An isoleucine in a loop near the C-terminus stands out at this site, offering a binder both a greasy side chain and a backbone open to hydrogen bonding. It belongs to the target, diadenosine tetraphosphate (Ap4A) hydrolase from Gammaproteobacteria.

Target sequence: MSDNALKVFQEKFRVHELSIAETPGWILSVRPQQLTLGSMVLSVQTEAKSFAELTACQCQEMGQLLAHAEQLVKERLDAVRINVLCLMMQDPLLHFHVFPRYAEPLQFAGQVWQDEDWPGPPLIRPVVTDQAVLHELQGIFK

Starting minibinder, 63 residues: NKKPGDPGFDLEEYLKEELEKTEKEYEEKKKAIEEAGLGEAALKALRRKKRVAESYLNMYEFL

Predicted complex (target, then binder):
């Protein structure tokens, strides 16, 4: 029995468990491995693997959820801006990694978080993230 | 051996090999910088080059 690519992706990124907001075509969720504090994933709720497959409505949903993600991190975490990566290296379904950027260190969930790469581009690295941090982030973003 | 775009090209293997080359170059250049008594700015630039190579492999693996 082969797994559906969408199901496999959504289980890997825990998009329903860590959801923030969704539309019929997209879901915004807390990224299980944080890079910068408040890292999110915006991903399709269809099998779309190219932007040409999106309807006009789905394109509008995409832009609205990116704007929502930006608003959340600016208002709730005092982020300077977001950086958005859309690479589809191993996972071909359309998705965006949203990384909030910070000019100053901040306190969250009993830890100090620092964007060490700012003002340069975020350099990608694995970040093991406590479950409590993920759920607290989800709580402030919902 | 194989280049990006060739049949049978393995991107992950390629990126790991490039990182290994960068790490070796880093250690050689670090030693030369230290022996020449050059400043921290030169070491900082070298460390960033290594971190960029690491980031490319990580992009493949985690994004």

The binder's second helix lies along target L123, I124 and R125, and its tail reaches target R31, L87 and H97. All structures and effects here come from computational prediction, not measurement. Each mutant is built on and compared with the parent sequence, the best design so far. Residues are the binder's unless marked as the target's.

Problem: Does V52→E + N58→L + Y60→F + E61→R loosen the binder's predicted hold on the target?

Solution: Yes, the predicted hold is reduced, and the mutant cannot be placed reliably. In the parent sequence, V52 rests on target L123, N58 hydrogen-bonds to the backbone of target I124, and Y60 meets target M89 and Q90, while E61 only grazes the latter. Adding charge beside a leucine or removing the asparagine amide could each be costly.

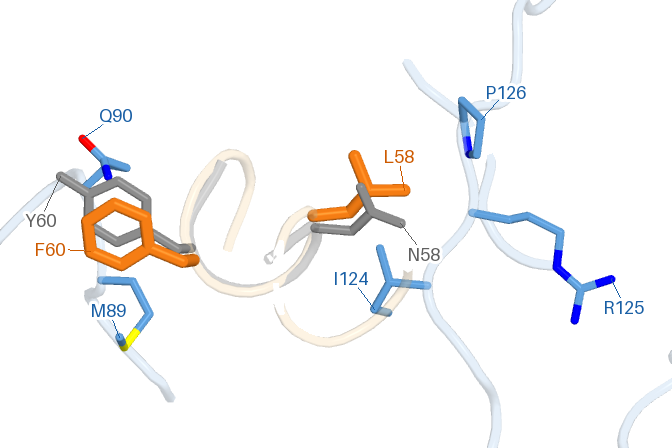
N58→L and Y60→F near target M89, Q90 and I124, with old side chains gray, new ones orange and target residues blue. Each close-up shows one of several predicted models, with close polar atoms joined by dashes; the discussion ignores those that don't recur across predictions.

Problem: Would M59→F + Y60→H + F62→T + L63→A make a stronger or a weaker candidate for binding?

Solution: Far weaker, by prediction, with no dependable bound structure. M59 and L63 normally share target L87 and I124, and F62 covers target P126. Shrinking the tail's side chains probably sacrifices hydrophobic contact, though no single mutation can be blamed.

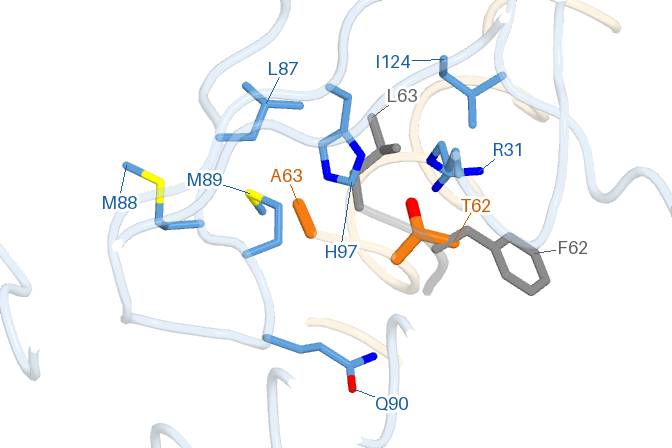
L63→A and F62→T, overlaid on the earlier design's pose, near target R31, L87, H97 and I124.

Problem: Is the F62→I mutant predicted to bind less well than the parent sequence?

Solution: No, about as well in the model, and F62 stays. Isoleucine keeps the backbone hydrogen bond to target R31 and the contact with target P126, adding target I124 and R125. L63 loses its backbone bond to target H95, so gains and losses may cancel.

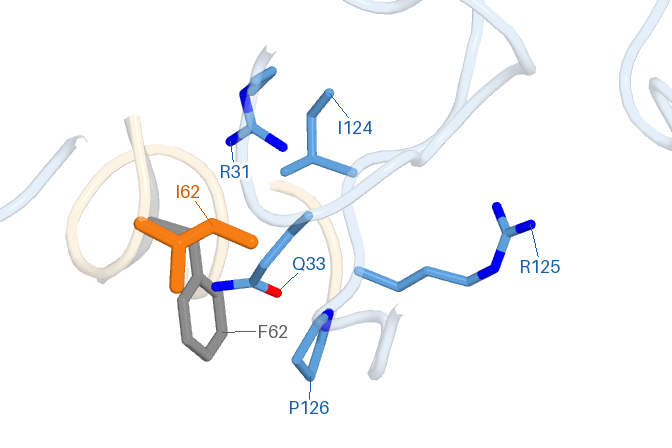
F62→I beside target R31, I124, R125 and P126.

Problem: Is S55→Y a good or a bad idea for binding?

Solution: A bad one by this prediction, as binding drops. Serine sits against target L123 and hydrogen-bonds to the backbone of target I124. A bulky ring probably cannot fit there, although the mutant's placement is too uncertain to tell.

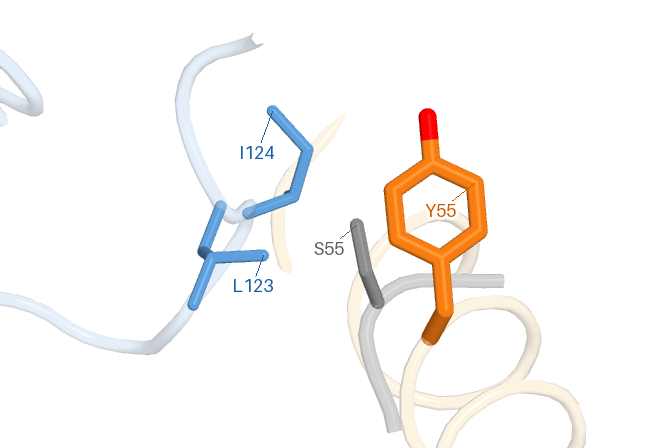
S55→Y beside target L123 and I124.

Problem: Is R51→H expected to increase affinity?

Solution: No, a decrease is expected. Arginine forms a salt bridge with target D117 and leans on target L123, despite the like charge of target R125 nearby. No trustworthy arrangement emerges for the mutant, but shorter, mostly neutral histidine is unlikely to preserve the bridge.

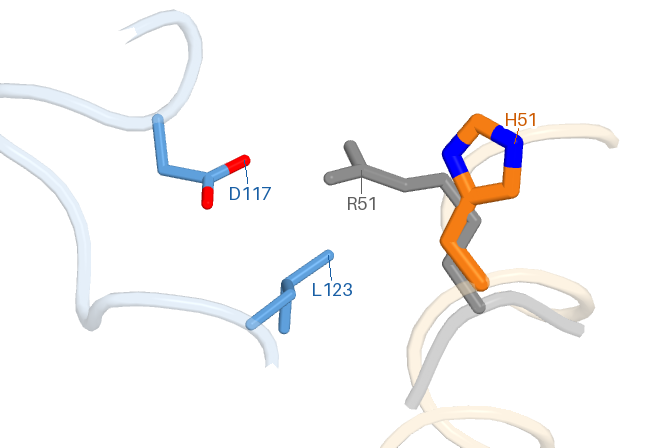
R51→H beside target D117 and L123.

Problem: Does L11→V + S55→L + L63→A reduce the binder's modelled grip?

Solution: Yes, the modelled grip weakens, and the binding mode becomes uncertain. L11 only brushes target M89. Likelier causes are the removal of the S55 hydroxyl and the trimming of L63, which lies against target L87, H97 and I124.

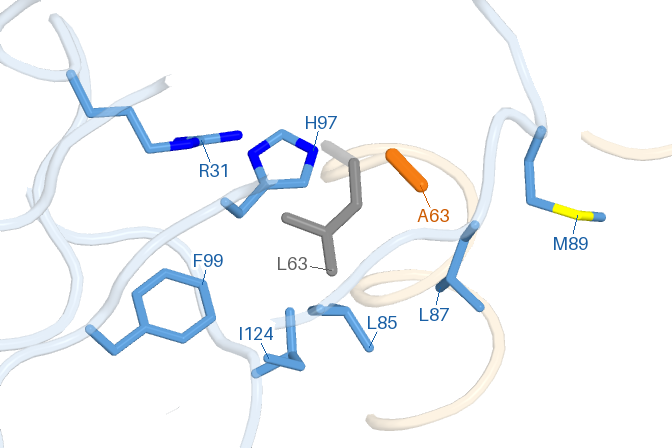
L63→A among target L85, L87, H97, F99 and I124.

Problem: Would F9→V + K21→L + L46→V + K49→E give a stronger or a weaker candidate?

Solution: Stronger, the prediction suggests, and this becomes the parent sequence. None of these positions touches the target consistently, before or after, so the contacts do not explain the gain.

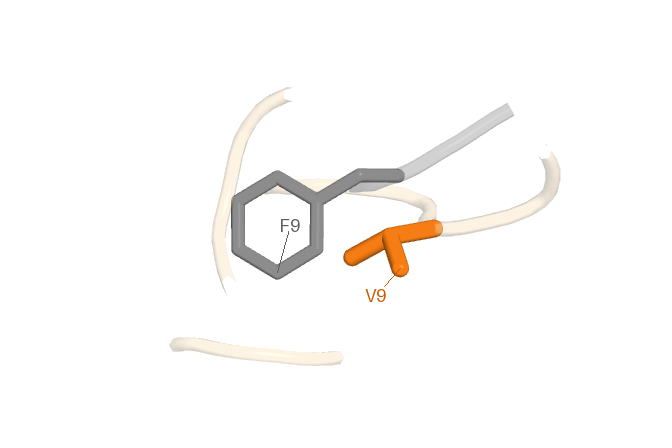
F9→V, with the old binder overlaid on the new pose and no target residue close enough to draw.

Problem: Does the Y60→L mutant bind less well in the model than the parent sequence?

Solution: Yes, it is predicted to bind less well. The backbone hydrogen bond to target Q90 survives, but contact with target M89 disappears. Methionine often pairs well with aromatic rings, which may be why leucine falls short.

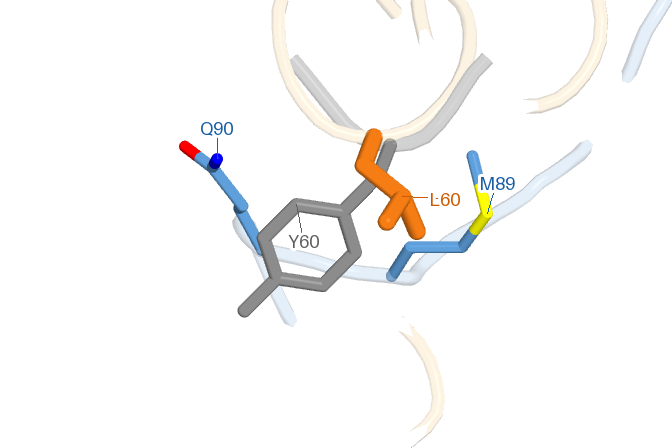
Y60→L beside target M89 and Q90.

Problem: What about V52→I + N58→S + Y60→E + E61→I: helpful or harmful for binding?

Solution: Harmful, with a large predicted drop and no clear docking position. Serine may not reach the backbone of target I124 as N58 does, and glutamate lacks the ring that meets target M89. The changes at V52, against target L123, and at peripheral E61 may also contribute.

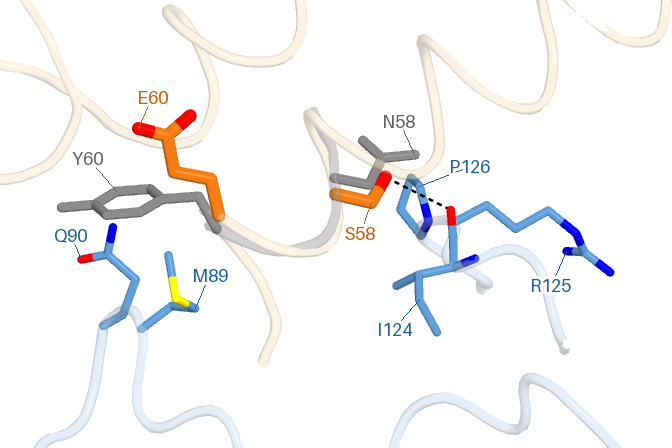
N58→S and Y60→E near target M89, Q90 and I124.

Problem: Should L63→Q be expected to raise affinity?

Solution: No, it is expected to lower it. Glutamine keeps target L87 but leaves target H97 and I124 for target M88, M89 and Q90, and F62 loses its backbone bond to target R31. A polar amide seems ill suited to the largely hydrophobic spot that leucine fills.

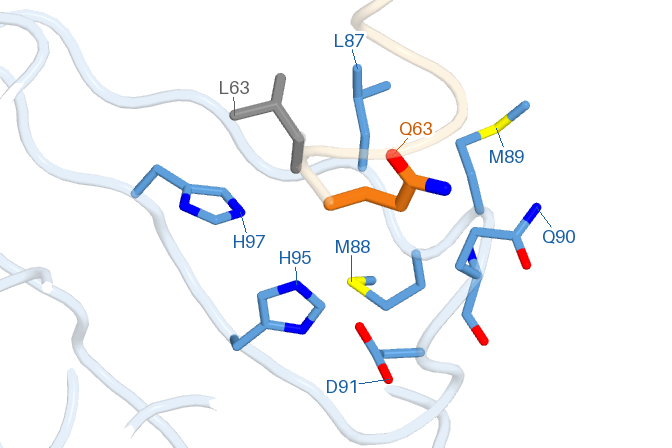
L63→Q near target L87, M88, M89, Q90 and H97.

Problem: Does S55→E + N58→H + M59→E + L63→M weaken the computed hold on the target?

Solution: Yes, the computed hold is greatly reduced. All four original residues touch target I124, and S55 and N58 bond to its backbone. Two carboxylates near that nonpolar side chain are plausibly costly, but the mutant yields no reliable complex to inspect.

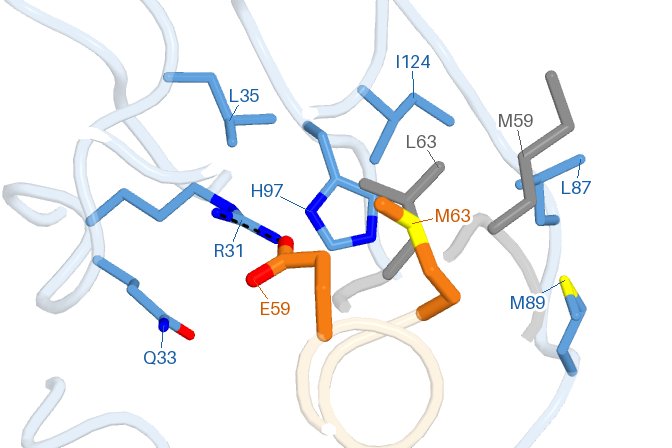
L63→M and M59→E near target L87, H97 and I124.

Problem: Would the R48→Y mutant be a stronger or a weaker prospect for binding?

Solution: Stronger, as modelled, and Y48 joins the parent sequence. Arginine makes no lasting contact, whereas tyrosine settles on target L123, probably burying more of it. Elsewhere, F62 trades target P126 for target L35 and F99, L63 gains target L85, and Y60 slips off target M89.

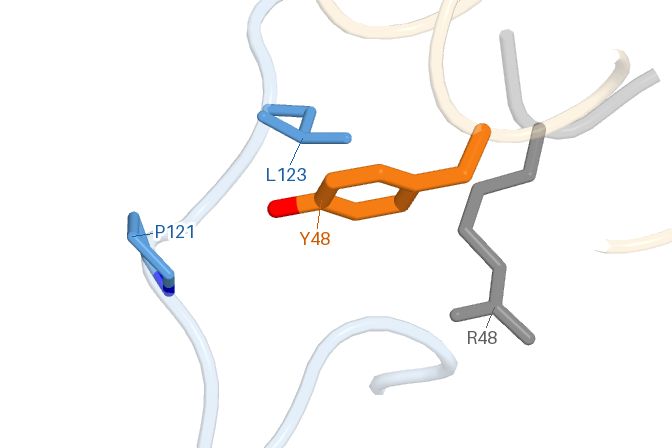
R48→Y beside target P121 and L123.

Problem: Is L19→F + T22→I + E23→D predicted to bind less well than the parent sequence?

Solution: No, it is predicted to bind better, and all three mutations are kept. These first-helix positions have no steady partner on the target in either version. F62 regains target P126, so the effect may be indirect, but its cause is unclear.

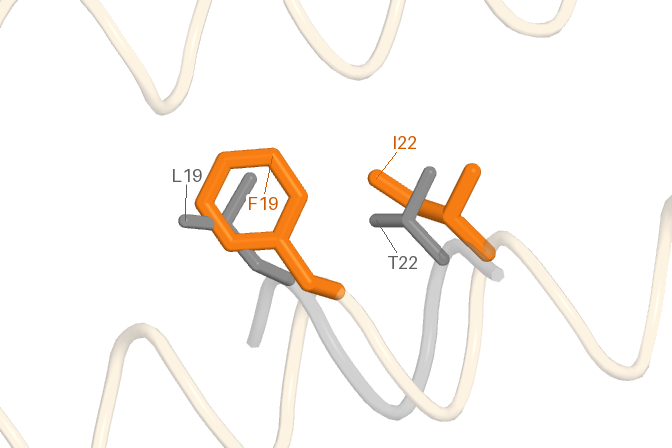
L19→F and T22→I, with no target residue near enough to draw.

Problem: Is F62→M a good or a bad move for binding?

Solution: Neither, really, as predicted binding holds about steady, and F62 remains. Methionine keeps the contacts with target R31 and P126 and exchanges target Q33 for target I124 and R125, while N58 loses touch with that arginine. As with isoleucine, one nonpolar fit seems to replace another.

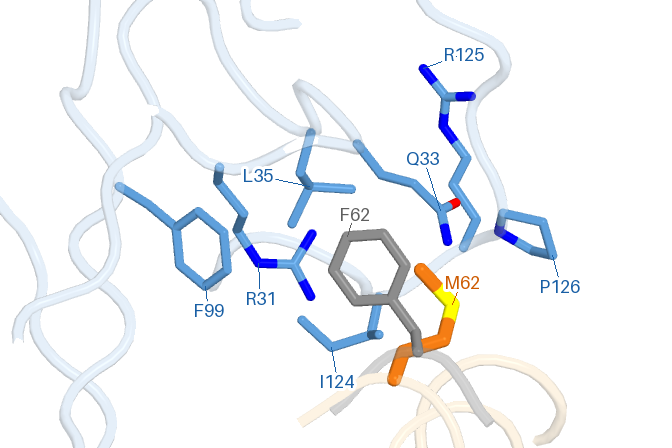
F62→M near target R31, Q33, I124, R125 and P126.

Problem: Is an increase in affinity expected from S55→V?

Solution: No, a large decrease is expected. Valine still touches target L123 but loses both the hydrogen bond and the packing with target I124. V52 leaves target L123, and target P126 meets N58 instead of F62. The missing hydroxyl and added branching probably both disturb the fit.

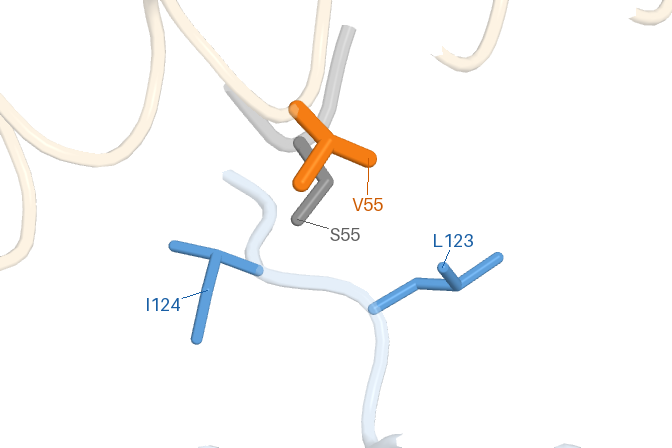
S55→V beside target L123 and I124.

Problem: Does L63→Q, made in the present parent sequence, reduce the predicted hold?

Solution: Yes, the predicted hold is again reduced. Glutamine abandons target L85, H97, F99 and I124, touching target Q90 and hydrogen-bonding to target K12. Its backbone takes over the bond to target R31 from F62, which shifts from target P126 to target L85 and H97, while R51 loses target L123. The new polar bond apparently cannot repay the lost packing.

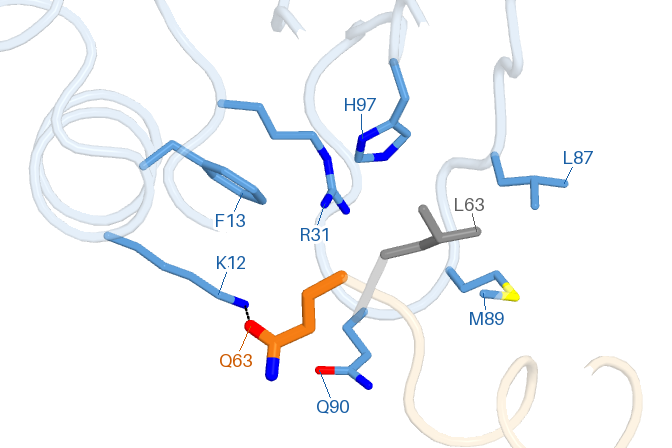
L63→Q near target K12, R31, Q90 and H97.

Problem: Would E12→K + K29→M + V52→I + F62→L be a stronger or a weaker candidate?

Solution: Much weaker, according to the prediction. Positions 12 and 29 make no consistent contact, and L62 has the same partners as the tolerated isoleucine and methionine. I52 scarcely reaches target L123, while N58 loses target R125 and L63 loses target L85. Suspicion falls on V52→I, though no mutant isolates it.

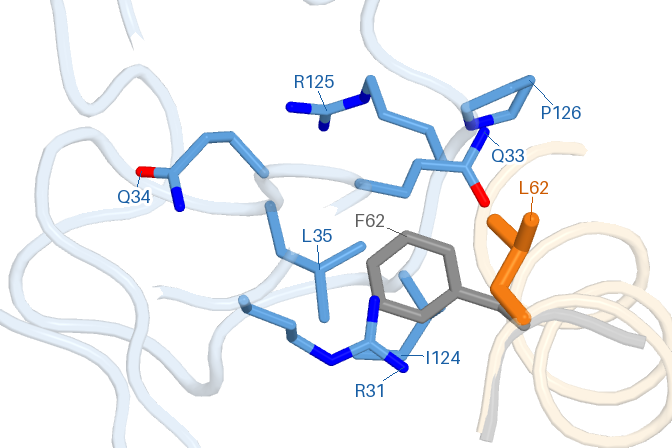
F62→L near target R31, Q33, I124, R125 and P126.

Problem: Does the F62→H mutant bind less well than the parent sequence, as modelled?

Solution: No, modelled binding improves, and H62 is adopted. Histidine preserves the backbone bond to target R31 and the contact with target P126, and it hydrogen-bonds to target Q33, which phenylalanine merely touches. A flat ring with polar nitrogens seems to suit both the proline and the glutamine.

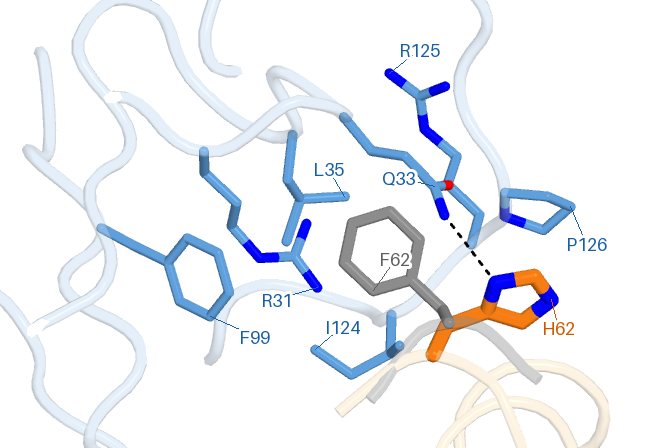
F62→H beside target R31, Q33 and P126.

The best design overall carries F9→V + L19→F + K21→L + T22→I + E23→D + L46→V + R48→Y + K49→E + F62→H. It is predicted to bind far better than the starting design, with a confidently modelled interface.

Final sequence: NKKPGDPGVDLEEYLKEEFELIDKEYEEKKKAIEEAGLGEAALKAVRYEKRVAESYLNMYEHL

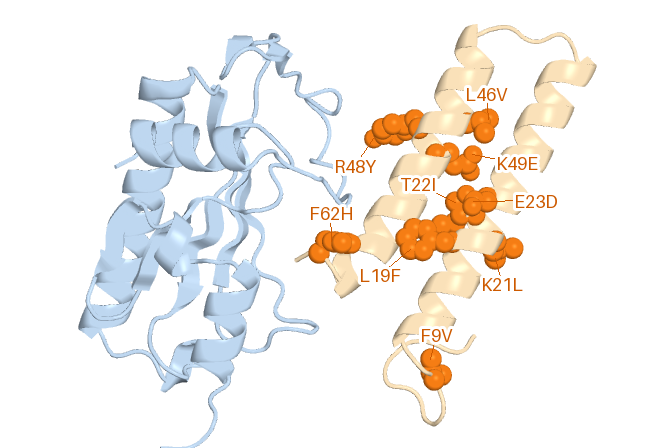
The whole final complex, with the target pale blue, the binder pale orange and side chains that differ from the start as orange spheres.

The predictions favor a helix that covers target L123 and I124 while hydrogen-bonding to the latter's backbone through a small serine at 55 and an asparagine at 58. Tyrosine at 48 adds cover on target L123, and arginine at 51 supplies the reach and charge for target D117. V52 and M59 complete the nonpolar face, although they, like N58, are tested only in combinations.

Toward the tail, the predictions favor tyrosine at 60 against target M89, histidine at 62 for target Q33 and P126, and leucine at 63 among target L85, L87, H97, F99 and I124. Position 62 also tolerates isoleucine or methionine, and mutations away from the interface can help for reasons the contacts leave open. They disfavor bulkier or nonpolar replacements for S55, histidine at 51, loss of the ring at 60 and a polar amide at 63.